# Variants of a nanobody against a Flavobacteriales translation initiation factor

The target was a translation initiation factor from Flavobacteriales, possibly a single domain of the full protein, and the binder was a 115-residue nanobody (VHH).

Target sequence: MAKLNSLSDLKSLFPEAEGTYQPKDDQQENKQQLEAHFSNKGRGGKIVTVIKGFKGGDQELKQLAKQLKSLCAVGGTVKNGEIIIQGNYRDKIMLYLQQQGHTVKRVGG

Starting nanobody sequence: QLQLVESGGGLVQAGGSMRLSCAASRNIGDLIVGWHRQAPGKQRELVAKIFQKNTSPADSVKGRFTISRDNTKNTVYLQMNSLKVEDTAVYYCAALDLRPLSAYWGQGTQVTVSS

The two are predicted to dock like this:
């Protein structure tokens, strides 16, 4: 069993779809166009990962937040339509969301 | 750990169909699972992947190959239709766990498509 050294090794095994083609088929799941932010402002210097841009109902947003909290094994919350996850988990969350079929843009540093 | 065992390979005529199975030794519902293939003299390439409800075939097999999963049997399938000679390869099942980060491979199963 090969041991992986980084998230980049994992991405090479399961590449993301790339391209500008936008399917017109109405049968697509509601794929999101998300942003992954890093923030430490207004939180006593604590780092959070903020996922923005979700479009859909409150229940779907809360379910996604639950998935991300479980993925990272940390606390988090939903506020103002955004998911806030404690800690610097931006890259792991982006990979997870991309494998679910979402487009995820890295924003800021 | 995780064991992956491929089955279902063999000889098939061009235009035919074949289904591969990847049986896992434990639950795979939270894993990214995919099929790769390696033709003689070529690099291993991703053929299709599945994670939760999202399936993604490679462009070279889109419309002909379908990946699916049965979580009650811990098994992932690759349905291959309209097979072509260029689909001849060893097909490998692979799984990726994000908690902790790890990858697993099966031993491979040979698919040979004759004209």
């Amino acid at each position: 069993m090969a041991k992986l050294n980084s998230l980049s090794d994992l991405k090479s095994l399961f590449p993301e779809a790339e391209g500008t083609y936008q399917p017109k088929d109405d049968q697509q799941e509601n794929k999101q166009q998300l942003e992954a932010h890093f923030s430490n402002k207004g939180r006593g210097g604590k780092i959070v990962t903020v996922i923005k841009g979700f479009k859909g109902g409150d229940q779907e947003l809360k379910q996604l937040a639950k998935q991300l909290k479980s993925l990272c094994a940390v606390g988090g919350t939903v506020k103002n339509g955004e998911i806030i996850i404690q800690g610097n988990y931006r890259d792991k969350i982006m990979l997870y969301l991309q494998q679910q079929g979402h487009t995820v843009k890295r924003v800021g540093g | 750990q995780l064991q992956l065992v491929e089955s279902g390979g063999g000889l098939v005529q061009a235009g035919g169909s074949m289904r591969l199975s990847c049986a896992a030794s434990r639950n795979i519902g939270d894993l990214i699972v995919g099929w790769h293939r390696q033709a003689p003299g070529k690099q291993r390439e991703l053929v299709a992947k599945i994670f939760q409800k999202n399936t993604s075939p490679a462009d070279s097999v889109k419309g002909r190959f379908t990946i699916s999963r049965d979580n009650t049997k811990n098994t992932v399938y690759l349905q291959m239709n309209s097979l072509k000679v260029e689909d001849t390869a060893v097909y490998y099942c692979a799984a990726l766990d994000l908690r902790p980060l790890s990858a697993y491979w099966g031993q491979g199963t040979q698919v040979t498509v004759s004209s």

The site combined a hydrophobic stretch near the target's N terminus, including L7, L10, L13, F14 and P15, with helical surfaces bearing S70, L71, K92, Y96, Q99 and Q100. The starting nanobody covered it with all three complementarity-determining regions (CDRs) and part of its framework. Residues are numbered sequentially along each chain, not by an antibody scheme.

All structures and effects described here were computed, and none was measured experimentally. Each trial edited the nanobody that was the best design so far and was compared with it.

Trial 1. N54→D in CDR2 ranked lower than the starting design. The asparagine had hydrogen-bonded to the backbone of target Q99 and rested against target Q100 and G101. The variant could not be placed reliably on the target. Aspartate has a similar shape but is charged and lacks the amide hydrogen-bond donor, which may explain the loss.

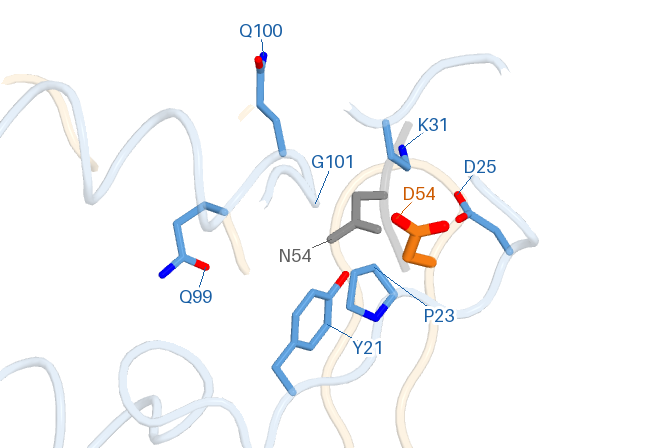
Binder N54→D near target K31, Q99, Q100 and G101, with the old side chain in gray, the new one in orange and target residues in blue. The close-ups each come from a single predicted structure, whose polar contacts are dashed; the text follows the consensus of the predictions, so the two can differ.

Trial 2. The calculation disfavored F51→L in CDR2. The phenylalanine had lain against target Y96, Q99 and Q100, whereas the leucine variant gave no dependable model of the complex. Since leucine is also hydrophobic, the size or flat face of the ring probably mattered on this helical surface.

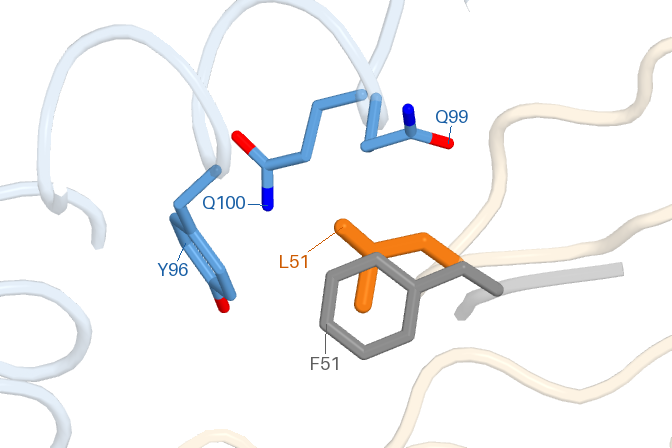
Binder F51→L beside target Y96, Q99 and Q100.

Trial 3. F51→S was predicted to be harmful. The variant's position on the target was uncertain, but a small polar side chain would presumably leave bare much of the surface that the ring had covered on target Y96, Q99 and Q100.

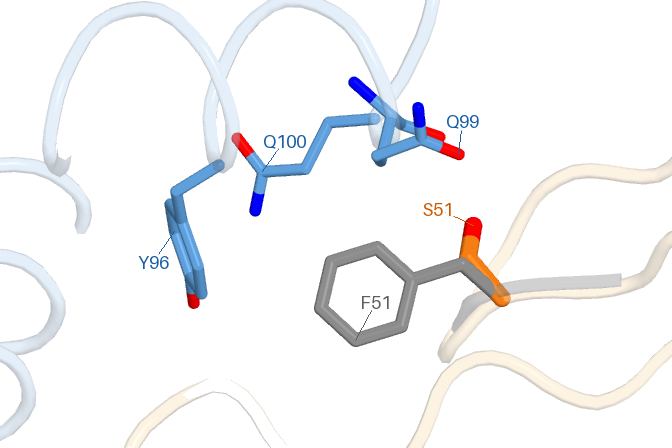
Binder F51→S, overlaid on the earlier design's pose, with target Y96, Q99 and Q100.

Trial 4. Together, I32→Q in CDR1 and K53→R in CDR2 ranked lower. Binder I32 had touched target F14 and Q99, and binder K53 had touched target E29. No trustworthy arrangement emerged for the variant. A polar amide may suit the ring of target F14 poorly, although the two edits were not tested separately.

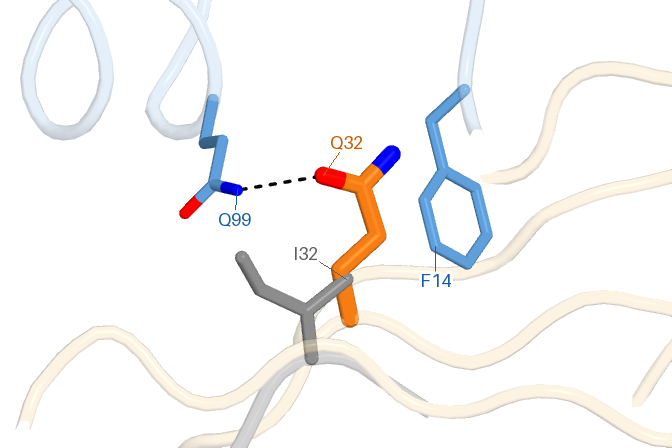
Binder I32→Q with target F14 and Q99.

Trial 5. The pairing of F51→I with R99→K in CDR3 was disfavored. The arginine had hydrogen-bonded to target S70 and leaned on target S70 and L71, and the new contacts could not be assigned with confidence. Loss of the binder's F51 ring would fit trials 2 and 3, but a contribution from the shorter lysine could not be excluded.

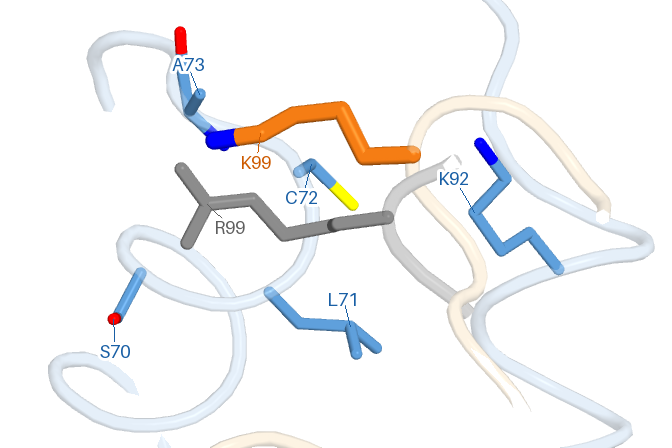
Binder R99→K among target S70, L71, C72, A73 and K92.

Trial 6. K49→L in CDR2 lowered the ranking. The lysine had lain along target F14 while hydrogen-bonding to target Q99 and to the backbone of target F14 and P15. The variant had no well-defined pose. Leucine keeps a hydrocarbon surface but has no amino group to donate these bonds, a likely reason for the decline.

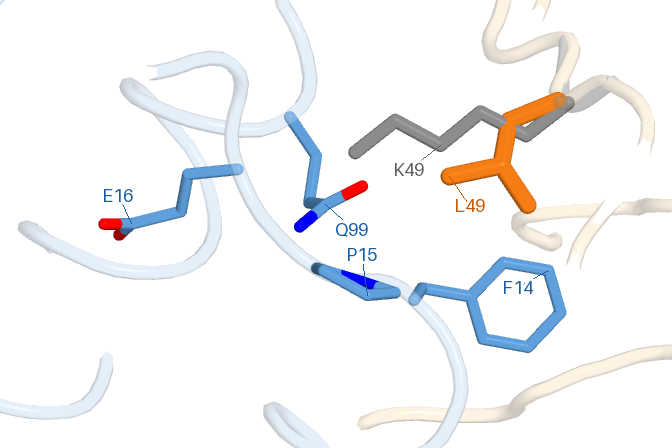
Binder K49→L, overlaid on the earlier design's pose, with target F14, P15, E16 and Q99.

Trial 7. L101→F in CDR3 was predicted to be harmful. The leucine had nestled against target L7 and L10, and the modelled complex became unreliable without it. This aliphatic patch may accommodate a branched side chain more readily than a larger, rigid ring.

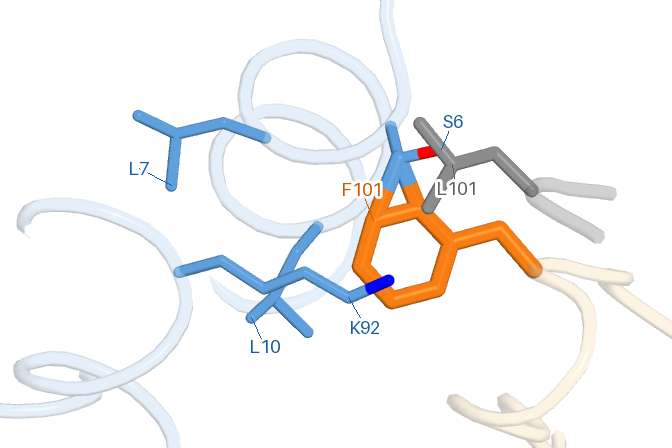
Binder L101→F near target S6, L7, L10 and K92.

Trial 8. R99→S was predicted to be harmless, ranking about level with the starting design, which remained the best design so far. The arginine's hydrogen bonds to target S70 gave way to a bond from serine to the backbone of target L71, and packing against L71 persisted. Binder K49 also lost its bond to the backbone of target F14. The length and charge of arginine therefore seemed dispensable here.

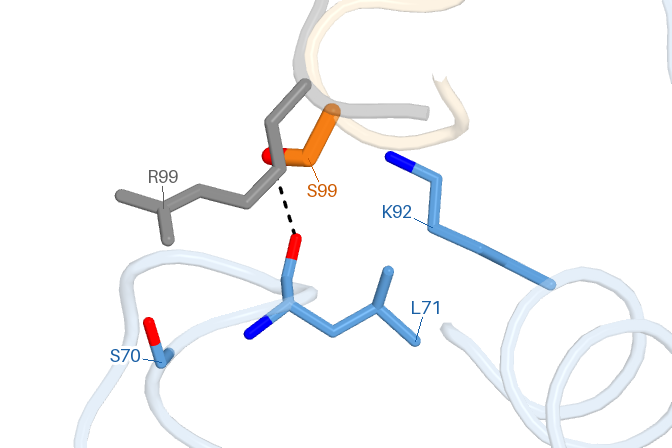
Binder R99→S with target S70, L71 and K92.

Trial 9. I32→V ranked higher and was carried forward. Valine met target F14 and Q99 just as isoleucine had, while binder L98 lost contact with target L71. These contacts did not explain the gain. Possibly a side chain shorter by one carbon, still β-branched and nonpolar, fitted the space more easily.

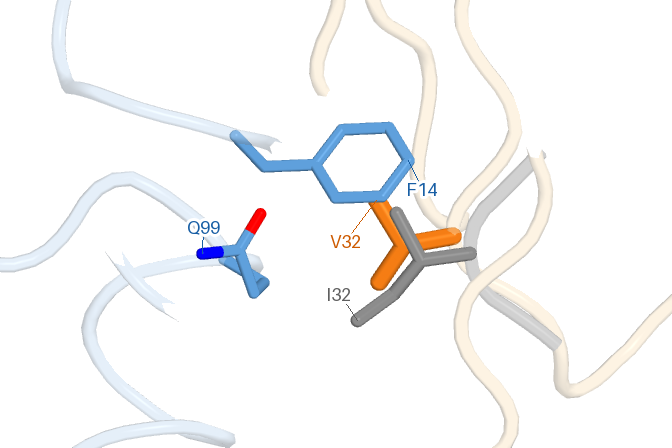
Binder I32→V with target F14 and Q99.

Trial 10. T55→I and P57→V, both in CDR2, were jointly favored by the calculation and were retained. Binder T55 had only grazed target Y21, whereas I55 lay against target P23. Binder V57 kept the proline's contact with target Y21 and added a backbone-to-backbone hydrogen bond with it. In the binder framework, the backbones of D59 and G63 gained hydrogen bonds to target G19 and Y21, respectively. Replacing proline frees a backbone NH, and isoleucine offers a nonpolar surface to a proline ring, so either edit might have helped against this target loop. Neither could be credited alone.

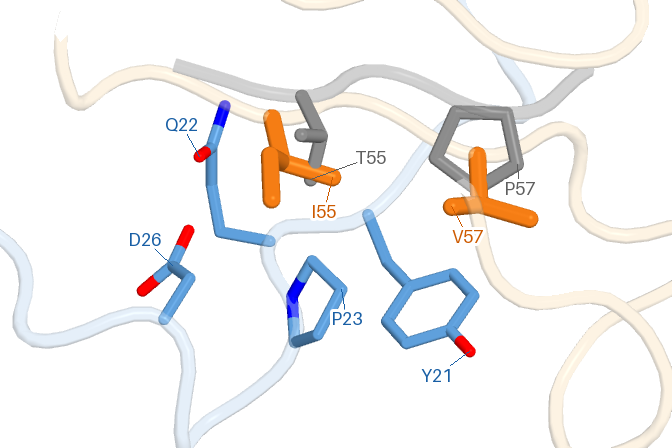
Binder T55→I and P57→V alongside target Y21, Q22, P23 and D26.

Trial 11. V32→M ranked far lower. The valine had sat against target F14 and Q99, and no convincing placement was found with methionine. Taken with the preference for valine over isoleucine, this suggested a confined space that suits a long side chain poorly, even a hydrophobic one.

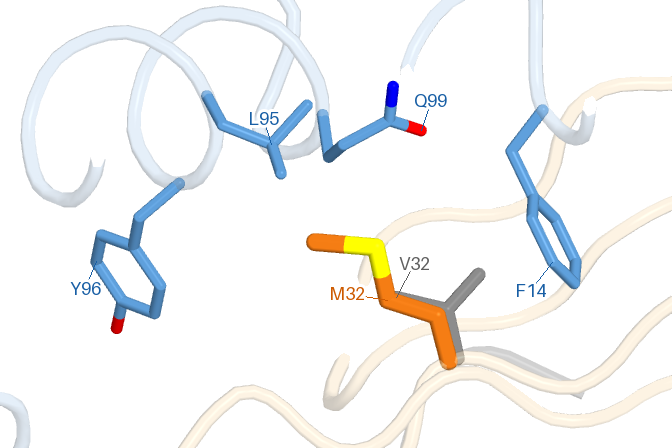
Binder V32→M near target F14, L95, Y96 and Q99.

Trial 12. The calculation strongly disfavored A103→W in CDR3. In the best design so far, the alanine only brushed target A2, L10 and L13. Tryptophan pressed against target L4, L10, L13 and F14, but binder H36 and L46 lost their contacts with target F14, and binder K49 lost its bond to the backbone of target P15. The bulky indole appeared to make its own contacts at the expense of a better arrangement around target F14.

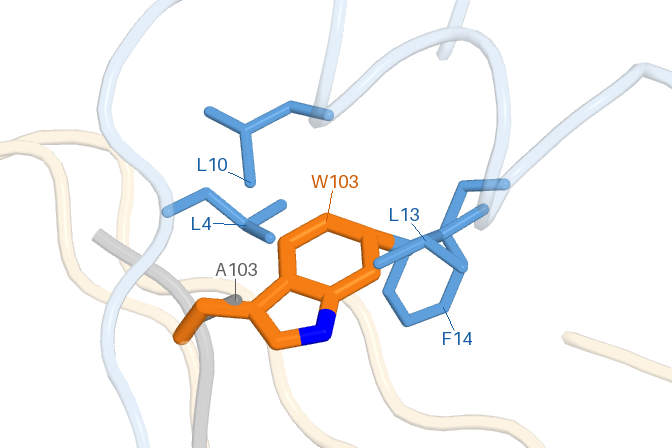
Binder A103→W with target L4, L10, L13 and F14.

Trial 13. K49→M combined with L98→I in CDR3 was predicted to be very harmful. Binder K49 had bonded to target F14, P15 and Q99, and binder L98 had rested on target L95 and Y96. The variant's pose was too uncertain to interpret. Methionine, like leucine in trial 6, cannot donate the lysine's hydrogen bonds, though altered branching at binder position 98 may also have contributed.

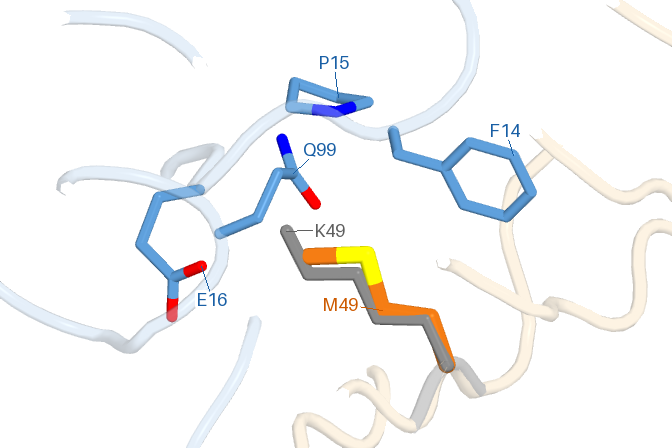
Binder K49→M, overlaid on the earlier design's pose, with target F14, P15, E16 and Q99.

Trial 14. With L96→D in CDR3, the design ranked far lower. The leucine had formed a hydrophobic cluster with target L10 and F14, and the aspartate variant yielded no reliable complex. Burying a carboxylate there would probably strip it of water without supplying a polar partner.

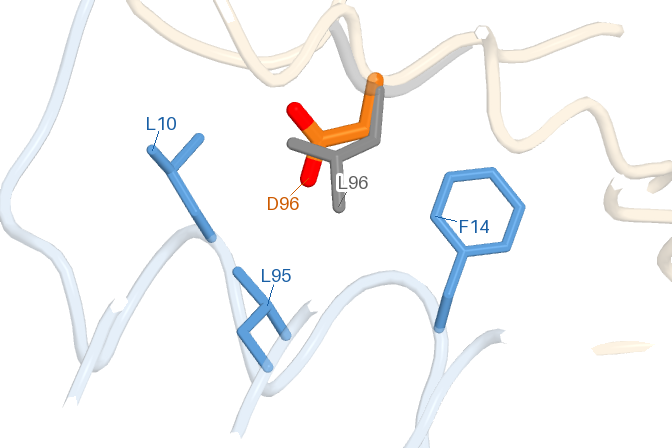
Binder L96→D, overlaid on the earlier design's pose, with target L10, F14 and L95.

Trial 15. L98→F was predicted to be very helpful, and the variant became the best design so far. Phenylalanine kept the leucine's contacts with target L95 and Y96, reached target L71 and Q99, and hydrogen-bonded through its backbone to target K92. Elsewhere, binder H36 gained packing against target L13, and binder L96 against target L95. The larger ring seemed to fill the space among these helical residues more completely.

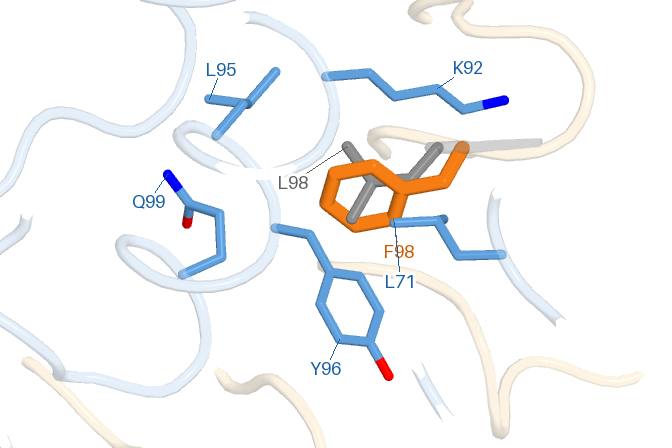
Binder L98→F among target L71, K92, L95, Y96 and Q99.

Trial 16. Q52→R in CDR2 was disfavored. Glutamine had hydrogen-bonded to both Y96 and Q100 of the target. Arginine kept the bond to Y96 but merely touched Q100, and binder V57 lost contact with target P23. An amide, which can both donate and accept hydrogen bonds, may bridge this pair better than the longer, donor-only arginine side chain.

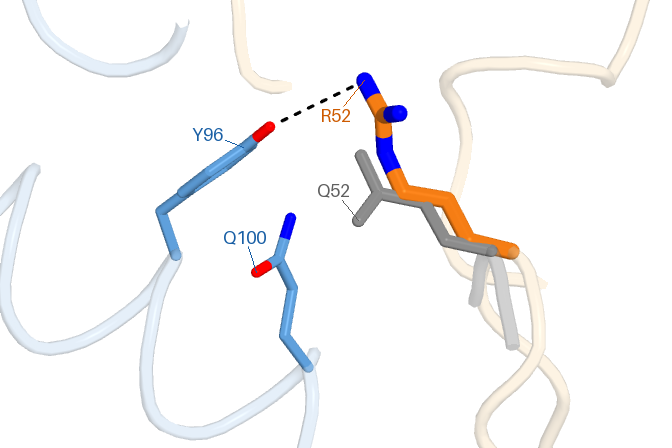
Binder Q52→R with target Y96 and Q100.

Trial 17. S56→N in CDR2 left the ranking essentially unchanged and was not kept. The serine's hydrogen bond to target E16 disappeared, and asparagine made only glancing contact with target A17 and T20. That bond apparently contributed little, perhaps because water can satisfy a loop glutamate equally well.

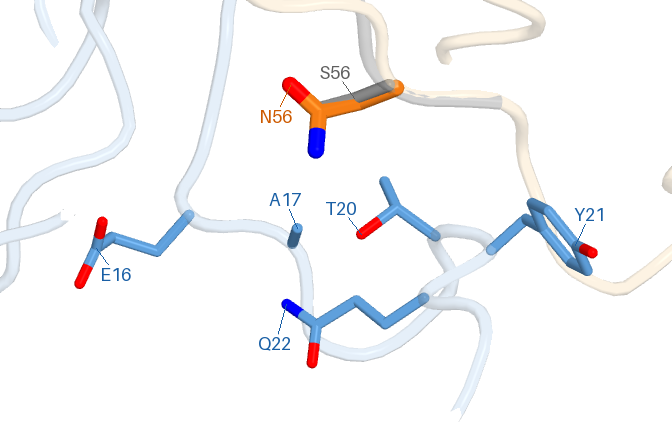
Binder S56→N near target E16, A17, T20, Y21 and Q22.

Trial 18. F51→M together with L96→D ranked far lower. Binder F51 had covered target Y96, Q99 and Q100, and binder L96 had met target L10, F14 and L95. The variant could not be positioned with confidence. L96→D alone had caused a large drop in trial 14 and could account for this one, leaving the effect of methionine unresolved.

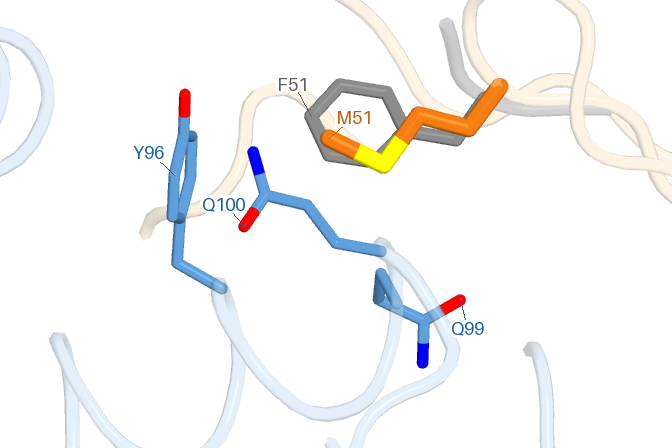
Binder F51→M, overlaid on the earlier design's pose, with target Y96, Q99 and Q100.

Trial 19. V57→T was predicted to be neutral and was not adopted. Valine had touched target Y21 and P23 and shared a backbone hydrogen bond with Y21, whereas threonine made no consistent contact. Binder N54, I55 and D59 also lost interactions with target Q22, P23 and G19, respectively. The contacts did not explain the unchanged ranking, which cautioned against attributing the gain in trial 10 to particular bonds with this loop.

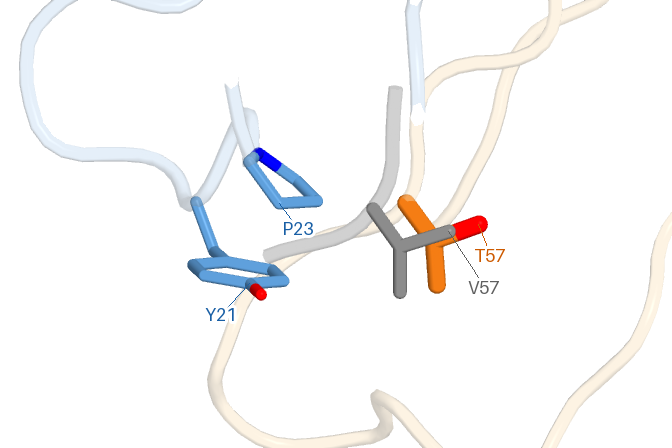
Binder V57→T with target Y21 and P23.

The best design overall was that of trial 15, which carried I32→V, T55→I, P57→V and L98→F. It ranked far higher than the starting design, and its interface was predicted with confidence.

Final nanobody sequence: QLQLVESGGGLVQAGGSMRLSCAASRNIGDLVVGWHRQAPGKQRELVAKIFQKNISVADSVKGRFTISRDNTKNTVYLQMNSLKVEDTAVYYCAALDFRPLSAYWGQGTQVTVSS

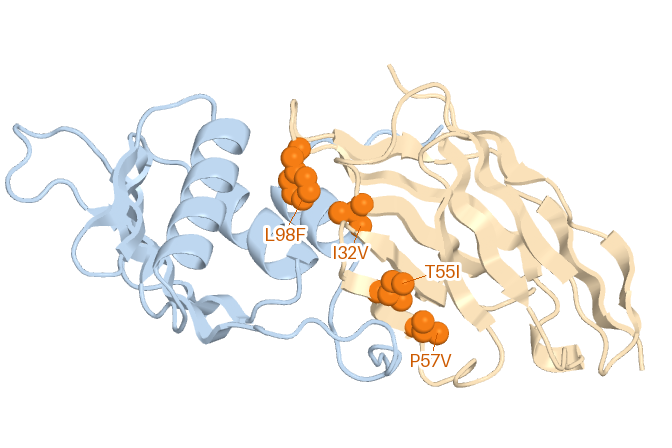
The whole final complex, with the target in pale blue, the binder in pale orange and the side chains that differ from the start as orange spheres.

Against this target, the predictions favored a closely fitted hydrophobic center spanning target F14 and the helix that bears L95, Y96 and Q99. On the binder, this meant phenylalanine at 51 and 98 against the helix, leucine at 96 and 101 against target L10, and a compact valine at 32. Around that center they favored specific hydrogen-bonding groups: binder K49 for the backbone near target F14, binder Q52 for target Y96 and Q100, and binder N54 for the backbone of target Q99. Binder I55 and V57 were favored as a pair beside the target's Y21 loop, although binder positions 56, 57 and 99 each tolerated a small polar replacement. The predictions argued against aspartate at binder 54 or 96, arginine at 52, loss of the ring at 51 or the amino group at 49, and added bulk at 32, 101 or 103.